This design problem concerns a glutaredoxin-dependent peroxiredoxin, a member of a family of enzymes that break down peroxides, and an 86-residue minibinder built to sit on it.

Target sequence: MPIKVGDALPDVKVFEGTPGGEVKLRDLFAGKKGVIVAVPGAFTPGCSKTHLPGYVQNFDKFKAAGADIVACLATNDPFVMSAWGEAQGATGKVRMLSDMNAEATKAFDLGMDAMGLTRAQRYSMVIQDNVVKALNLQANPGEMTCSLADPTLEQVAKL
Starting binder sequence: GEEEEEEEEEERWARAMRRIVKIFYRFARKYARRFNPSTMREMRREFRREVRELFEEEGLELDEEYLEELERALEAFVRRYREALQ

Predicted starting complex, target first:
């Protein structure tokens, strides 16, 4: 059953920077307000042209609305995620988190299978002190509406 | 129908993305120990050619801005890969 509003974040790890850069999601969001934007894959046209750039461009607005953390999640490995983030101008702004083992994606039950690989669905998630406050799951992985930066920012501001 | 065409295009994009990542790793193995301006120019030229061939083979459109993003990402990837080896 997919994670829903009101659920606590599962005790899972992701990676940042390198395969040795483990990050536990509960530690990252403990006592903090923030956002996870998840994408089906680094470098795909929608992710690179629209989805991630919106969060990078609006990073200062997220901070002003009280977000401590803005993070992007995908099942690409940490070298790919880091390189994509740098190419997108996310360094020092949006944290680029690799779910390369699909541990978070599987625990959220927000994955999809493509040619024997688990990929994240497209969504944004608002989190406060490890509790899910909003989940904006796209009905189709190619569609970018409810999970874009502007709608998600509005939800952050209301907390 | 239209639904089948969208699924076929999504499969082509998924396959292209996997091929791009394989190219990233191959180039990192080839160029990480030769990370200097002259070699990086050679790498970029070779990479652009391979990505254009890849997109042509997959029947996907490749705009210049997207290719420039991939180039920036390749340089970052190779640099970070080199740093992780040290």
């Amino acid at each position: 059953m997919p994670i829903k509003v009101g659920d606590a974040l599962p005790d899972v790890k992701v990676f940042e920077g390198t395969p040795g850069g483990e990050v536990k999601l509960r530690d990252l969001f403990a006592g903090k307000k923030g956002v996870i934007v998840a994408v089906p894959g680094a470098f795909t046209p929608g992710c690179s042209k629209t989805h991630l750039p919106g969060y990078v461009q609006n990073f200062d607005k997220f901070k002003a609305a009280g977000a401590d953390i803005v993070a992007c999640l995908a099942t690409n490995d940490p070298f790919v995620m880091s390189a994509w983030g740098e190419a997108q101008g996310a360094t020092g702004k949006v944290r680029m988190l690799s779910d390369m083992n699909a541990e978070a994606t599987k625990a959220f039950d927000l994955g999809m299978d493509a040619m024997g690989l688990t990929r994240a669905q497209r969504y944004s998630m608002v989190i406060q002190d490890n509790v899910v406050k909003a989940l904006n799951l796209q009905a189709n992985p190619g569609e970018m509406t409810c999970s874009l930066a502007d709608p998600t920012l509005e939800q952050v501001a209301k907390l | 129908g239209e639904e089948e065409e969208e699924e076929e295009e999504e499969e082509r994009w998924a396959r292209a993305m996997r091929r791009i990542v394989k190219i990233f790793y191959r180039f990192a193995r080839k160029y990480a120990r030769r990370f200097n301006p002259s070699t990086m120019r050679e790498m970029r030229r070779e990479f652009r050619r391979e990505v254009r061939e890849l997109f042509e083979e997959e029947g996907l459109e490749l705009d210049e801005e997207y290719l420039e993003e991939l180039e920036r990402a390749l340089e970052a990837f190779v640099r970070r890969y080199r740093e992780a080896l040290q």

The site on the target is a mostly nonpolar patch with polar and charged residues around it. Phe43 and Thr44 lie in a loop, and Pro45 and Ser48 in a helix. Phe79, Val80, Ser82, Ala83, Trp84, Glu86, Ala87 and Gln88 are also helical, with Asp77 in a loop nearby. Ala114, Met115, Leu117 and Arg119 form another edge. The binder meets this surface with its helix 1 and helix 3. All structures and binding outcomes here are computational predictions, not measurements, and would need experiments to confirm them. Each round changes the best design so far, and a change is kept only if the new design ranks better.

Problem: The first round makes two substitutions together, Phe24→Met on helix 1 and Ala84→Lys on helix 3. Does the pair help?

Solution: The double mutant ranks worse, so the starting design stays. Met24 still packs against target Phe43, as Phe24 did. Lys84 keeps Ala84's contact with target Phe79 and adds one with Thr18. Perhaps a charged lysine gains little beside an aromatic ring, but the two changes were not separated, and the contacts alone don't explain the drop.

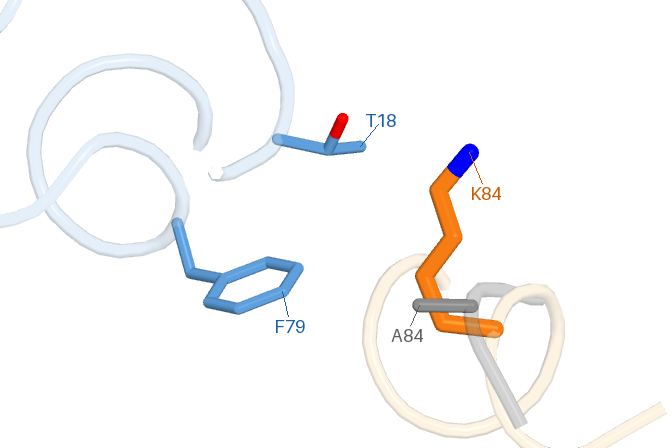
Ala84→Lys near target Thr18 and Phe79, with the old side chain in gray, the new one in orange and the target's residues in blue. These views use one predicted model apiece and draw its polar contacts as dashes; the text goes by what most predictions agree on, which may be fewer bonds.

Problem: Glu69 sits on helix 3, facing the target. What happens with Glu69→Ala?

Solution: This substitution is disfavored by the calculation and is dropped. Glu69 hydrogen-bonds to target Ser48, Trp84 and Gln88, whereas Ala69 only grazes Ala87. The likely reason is that alanine's small nonpolar side chain cannot replace those polar contacts.

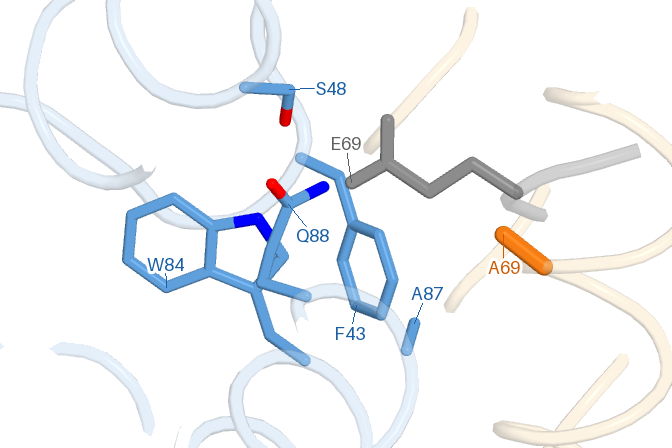
Glu69→Ala, with target Phe43, Ser48, Trp84, Ala87 and Gln88.

Problem: Further along helix 3, Phe77 is already aromatic. Would a larger aromatic, Phe77→Trp, cover more surface?

Solution: Computed binding goes down by a wide margin, and Phe77 stays. Phe77 packs against target Phe79, Val80 and Ala83, but the model cannot place Trp77 with any confidence. The bigger side chain may simply not fit, though without a reliable position that remains a guess.

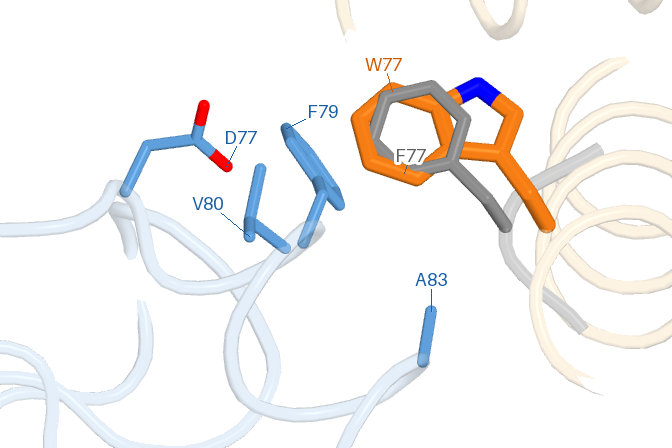
Phe77→Trp, with target Asp77, Phe79, Val80 and Ala83.

Problem: Two conservative substitutions on helix 3 come together, Leu70→Met and Arg79→Lys. Are they close enough to be harmless?

Solution: No, the pair is a poorer predicted binder and is not kept. Met70 still packs on target Phe43, as Leu70 did. Arg79 forms a salt bridge with target Glu86, while Lys79 holds no steady contact despite having the same charge. The lost salt bridge may matter, but the pair was tested only as a unit.

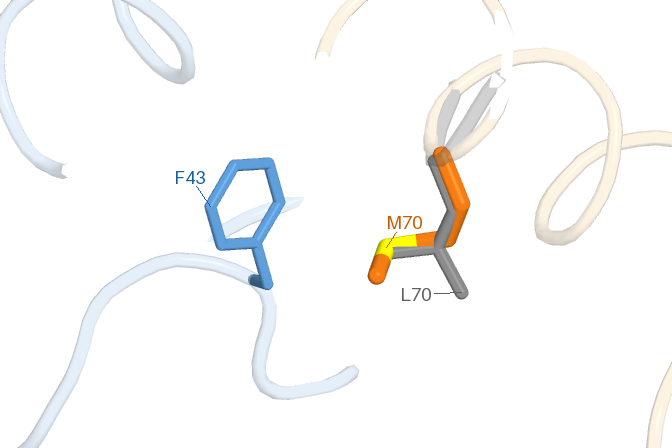
Leu70→Met beside target Phe43.

Problem: Next to Arg79 is Arg80, also on helix 3. What does Arg80→Asn do?

Solution: It ranks better and becomes the best design so far. Arg80 packs on target Ser82 and makes a salt bridge with Glu86; Asn80 gives these up for a hydrogen bond to Ser82. Arg79 still pairs with Glu86, so a second positive charge there may have been largely redundant.

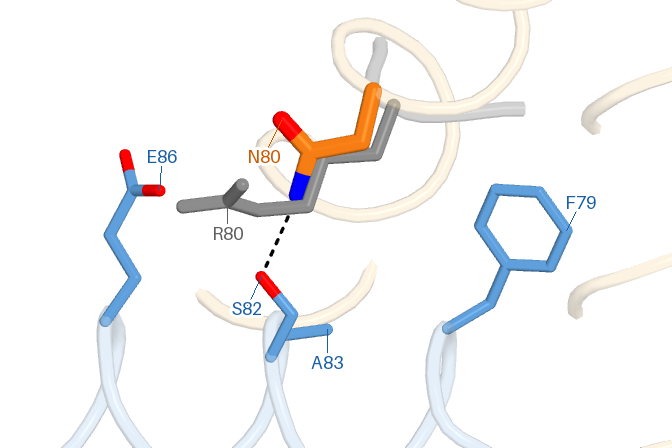
Arg80→Asn, with target Phe79, Ser82, Ala83 and Glu86.

Problem: Position 77 returns with a subtler change, Phe77→Tyr, which adds one hydroxyl group. Can the site accept it?

Solution: The tyrosine version is predicted to bind far more weakly, so phenylalanine remains. Tyr77 keeps all three contacts, with target Phe79, Val80 and Ala83. The binder's Tyr25, however, loses its hydrogen bond to target Asp77 and its packing on Phe79. A polar hydroxyl may be unwelcome in this nonpolar spot.

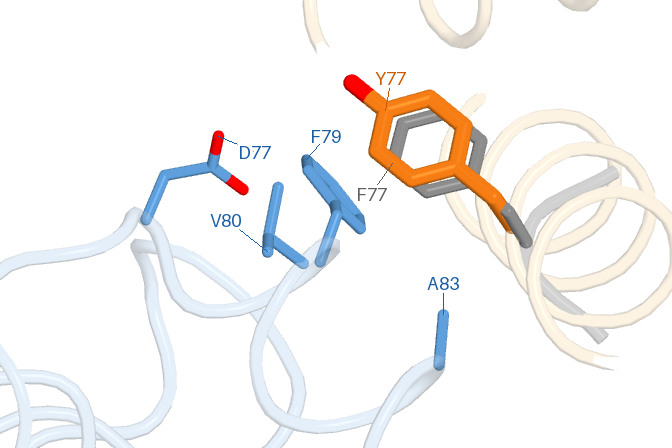
Phe77→Tyr, with target Asp77, Phe79, Val80 and Ala83.

Problem: Tyr25 itself, on helix 1, is now replaced: Tyr25→Leu. Is a nonpolar side chain enough here?

Solution: Evidently not in the model, where the design ranks far worse and Tyr25 stays. Tyr25 both hydrogen-bonds to target Asp77 and packs on Asp77 and Phe79. Leu25 has no dependable modelled position. Leucine cannot form that side-chain hydrogen bond, which probably contributes to the loss.

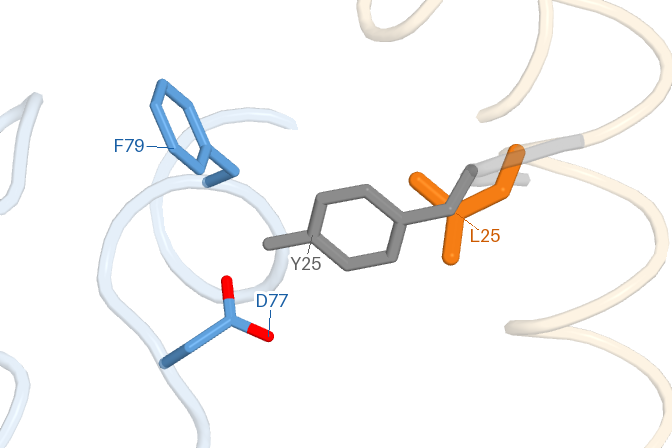
Tyr25→Leu, with target Asp77 and Phe79.

Problem: Near the start of helix 1, Arg15→Val swaps a long charged side chain for a short nonpolar one. How much does it matter?

Solution: Hardly at all: the two designs rank about level, and Arg15 is retained. Both side chains make only marginal contact with target Met115, so there is probably little interaction to gain or lose.

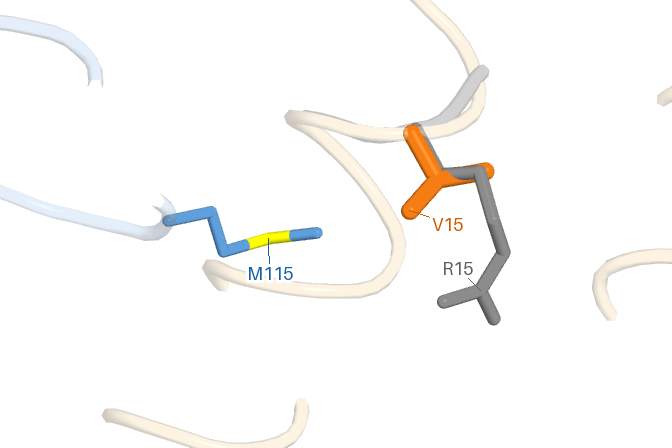
Arg15→Val beside target Met115.

Problem: The asparagine now at position 80 hydrogen-bonds to target Ser82. Does Asn80→Leu undo its benefit?

Solution: The calculation sees no real difference, and Asn80 is carried forward. Leu80 packs on Ser82 instead of hydrogen-bonding to it. The position seems to tolerate either a polar or a nonpolar side chain of moderate size, so the hydrogen bond may not be essential.

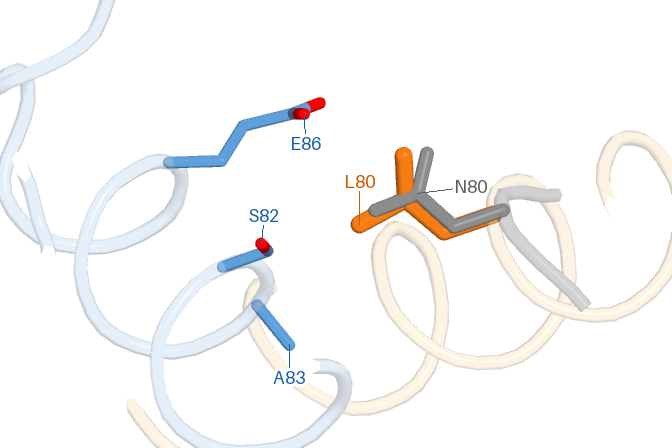
Asn80→Leu, with target Ser82, Ala83 and Glu86.

Problem: Tyr25→Trp on helix 1 keeps an aromatic ring, and Arg72→Ile on helix 3 comes with it. Is the ring what counts at position 25?

Solution: The combination ranks far worse and is discarded. Trp25 still packs on target Phe79 but loses both the hydrogen bond and the packing with Asp77. Ile72 still packs on Ala87 but loses Arg72's hydrogen bond to that residue's backbone. Both changes remove polar contacts, a plausible cause, although their shares cannot be told apart.

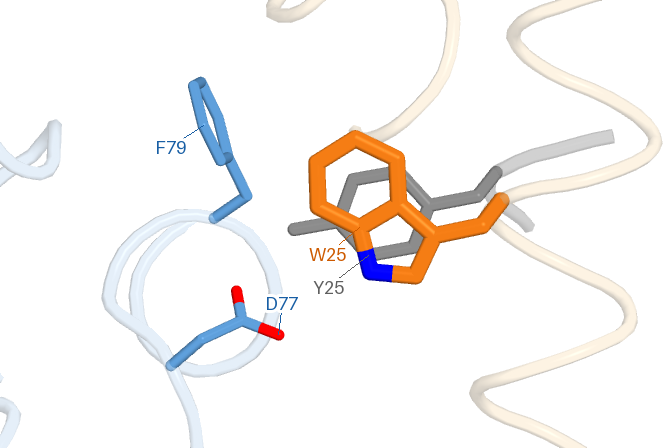
Tyr25→Trp, with target Asp77 and Phe79.

Problem: Ala14, on helix 1, barely reaches target Met115 and Arg119. What does Ala14→Glu do?

Solution: It is favored by the calculation, and the glutamate version is the new best design so far. Glu14 forms a salt bridge with Arg119 and packs on Ala114 and Met115. The binder's Arg18 also gains hydrogen bonds to the backbones of Ala114 and Met115, plus packing on Leu117. A negative side chain facing a positive one is a natural explanation.

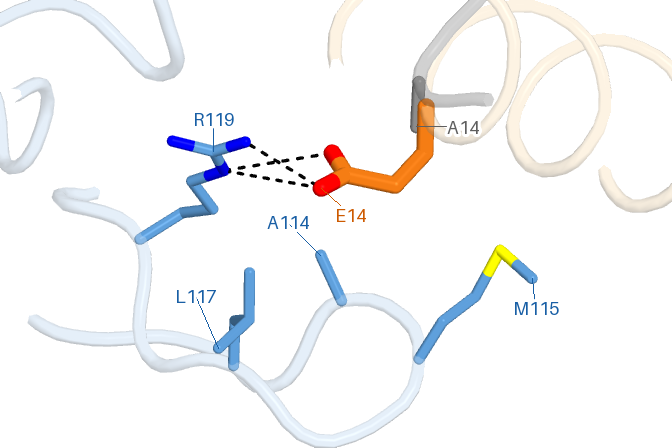
Ala14→Glu, with target Ala114, Met115, Leu117 and Arg119.

Problem: With the design changed elsewhere, Phe77→Trp is tried again. Does the new setting make room for it?

Solution: It again ranks far worse, and Phe77 stays. This time Trp77 is placed and touches the same target residues, Phe79, Val80 and Ala83. Its neighbors suffer, though: the binder's Ala76 loses its contact with Ala83, and Ala84 loses Phe79. The larger side chain may be pushing its surroundings out of place.

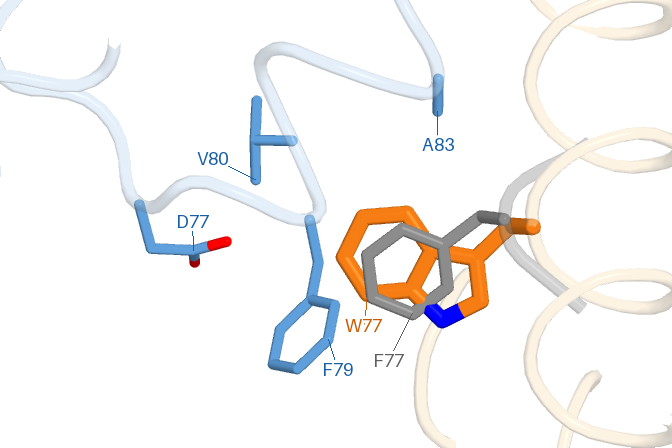
Phe77→Trp in the updated design, with target Asp77, Phe79, Val80 and Ala83.

Problem: Phe24→Leu, on helix 1, trades an aromatic ring for a smaller nonpolar side chain. Is the ring needed?

Solution: Apparently not, since the predicted ranking is essentially unchanged; Phe24 is kept. Both side chains pack on target Phe43, which suggests that nonpolar character matters more here than aromaticity.

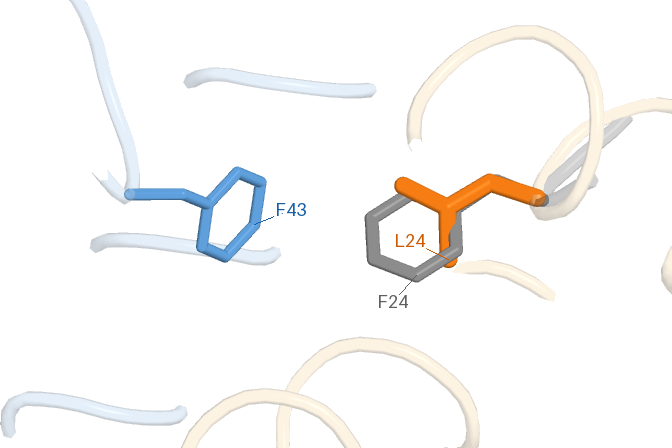
Phe24→Leu beside target Phe43.

Problem: Glu14→Gln keeps nearly the same size and shape but removes the negative charge. Is the charge important?

Solution: The neutral version is predicted to bind more weakly, so Glu14 remains. Gln14 only brushes Met115 and Arg119, and the salt bridge is gone. Arg18 also loses its hydrogen bonds to the backbones of Ala114 and Met115 and its packing on Leu117. With size nearly constant, the result points to the charge, directly or through its effect on Arg18.

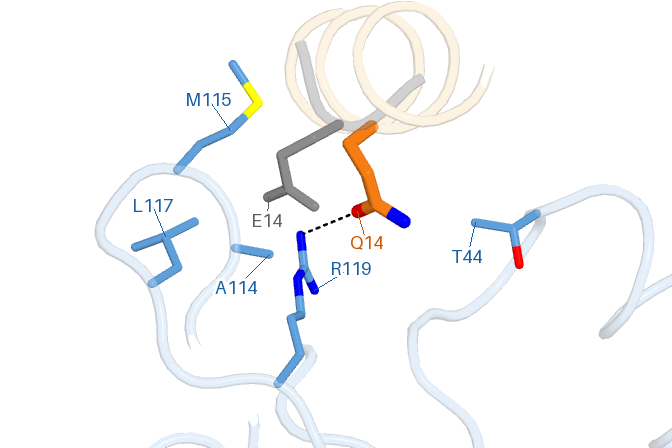
Glu14→Gln, with target Thr44, Ala114, Met115, Leu117 and Arg119.

Problem: Trp13, at the target's Pro45, is the bulkiest side chain on helix 1. Can Trp13→Met do its job?

Solution: In the computed ranking it comes out about equal, and Trp13 stays. Met13 still packs on Pro45, and the binder's Tyr66 begins to pack there too. A flexible nonpolar side chain seems to serve about as well as the large aromatic one.

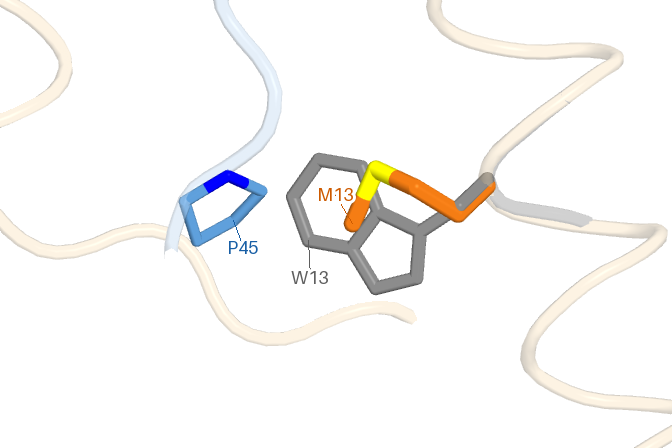
Trp13→Met beside target Pro45.

Problem: Two helix 3 substitutions arrive together, Glu69→Leu and Ala73→Val. Glu69 has already been tested as alanine; what now?

Solution: The pair is a better predicted binder and becomes the best design so far. Leu69 gives up the hydrogen bonds to target Ser48, Trp84 and Gln88 and makes only light contacts. Val73 trades Ala73's packing on Phe43 and Ala83 for packing on Ala83, Trp84 and Ala87. Elsewhere, Ile20 and Val21 gain contact with Phe43, Tyr66 shifts its packing from Phe43 to Pro45, and Arg72 loses its hydrogen bond to the backbone of Ala87. Added nonpolar contact may outweigh the lost polar ones, but neither substitution can be credited alone.

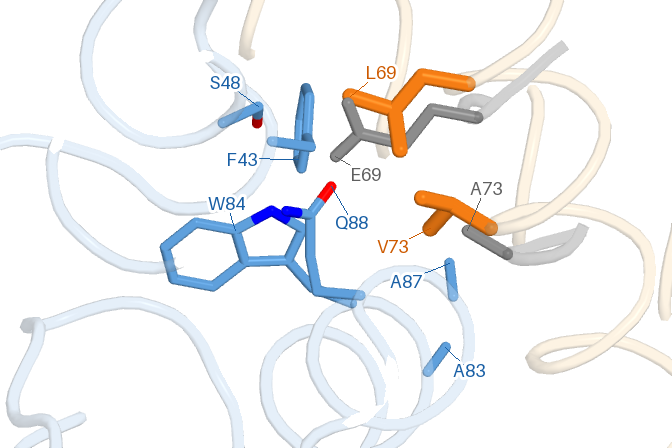
Glu69→Leu and Ala73→Val, with target Phe43, Ser48, Ala83, Trp84, Ala87 and Gln88.

Problem: Val21→Thr on helix 1 is paired with Leu85→Asn on helix 3. Does added polarity cost anything?

Solution: The pair ranks about the same and is not adopted. Val21 packs on target Phe43 and Val80, while Thr21 only skims Phe43, Asp77 and Val80. Position 85 has no steady target contact either way. The binder's Met17 gains packing on Gly41 and Arg119, and Tyr66 regains Phe43, which may offset the weaker contacts at position 21.

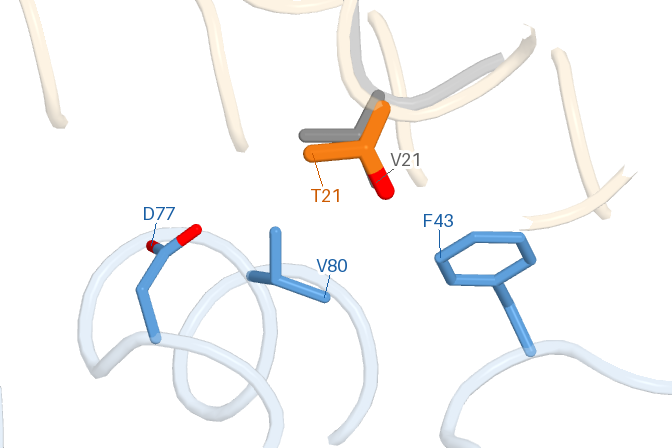
Val21→Thr, with target Phe43, Asp77 and Val80.

The overall best is therefore the design carrying Ala14→Glu, Glu69→Leu, Ala73→Val and Arg80→Asn, which ranks far better than the starting one.

Final binder sequence: GEEEEEEEEEERWERAMRRIVKIFYRFARKYARRFNPSTMREMRREFRREVRELFEEEGLELDEEYLELLERVLEAFVRNYREALQ

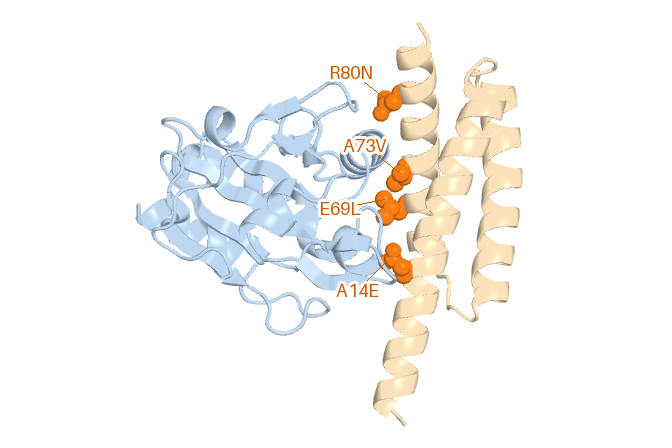
The whole final complex, with the target in pale blue, the binder in pale orange, and the side chains that differ from the start as orange spheres.

What does this target want from a binder? The predictions favor a nonpolar core with well-placed polar contacts around it. Position 77 is the strictest: keep phenylalanine against target Phe79, Val80 and Ala83, and avoid both tryptophan and tyrosine. Position 25 favors tyrosine, which packs and hydrogen-bonds at Asp77; leucine fares far worse, as does tryptophan, though that was tested only alongside another change.

Position 14 calls for a negative charge facing target Arg119, since neither alanine nor glutamine ranks as well as glutamate. Positions 13 and 24 seem to need nonpolar side chains against Pro45 and Phe43, with some freedom of shape, though methionine at 24 was tried only in a pair that ranked worse. At position 80, asparagine or leucine looks preferable to arginine. Arginine at 79, pairing with Glu86, looks worth keeping, though lysine was tested there only with a second substitution.

Positions 69 and 73 are best treated together: leucine with valine is favored, while alanine alone at 69 is not. Position 15 had little influence when changed. Above all, the predictions advise against enlarging or adding polarity to the phenylalanine that already fits at 77, and against assuming that every lost polar contact is a loss overall.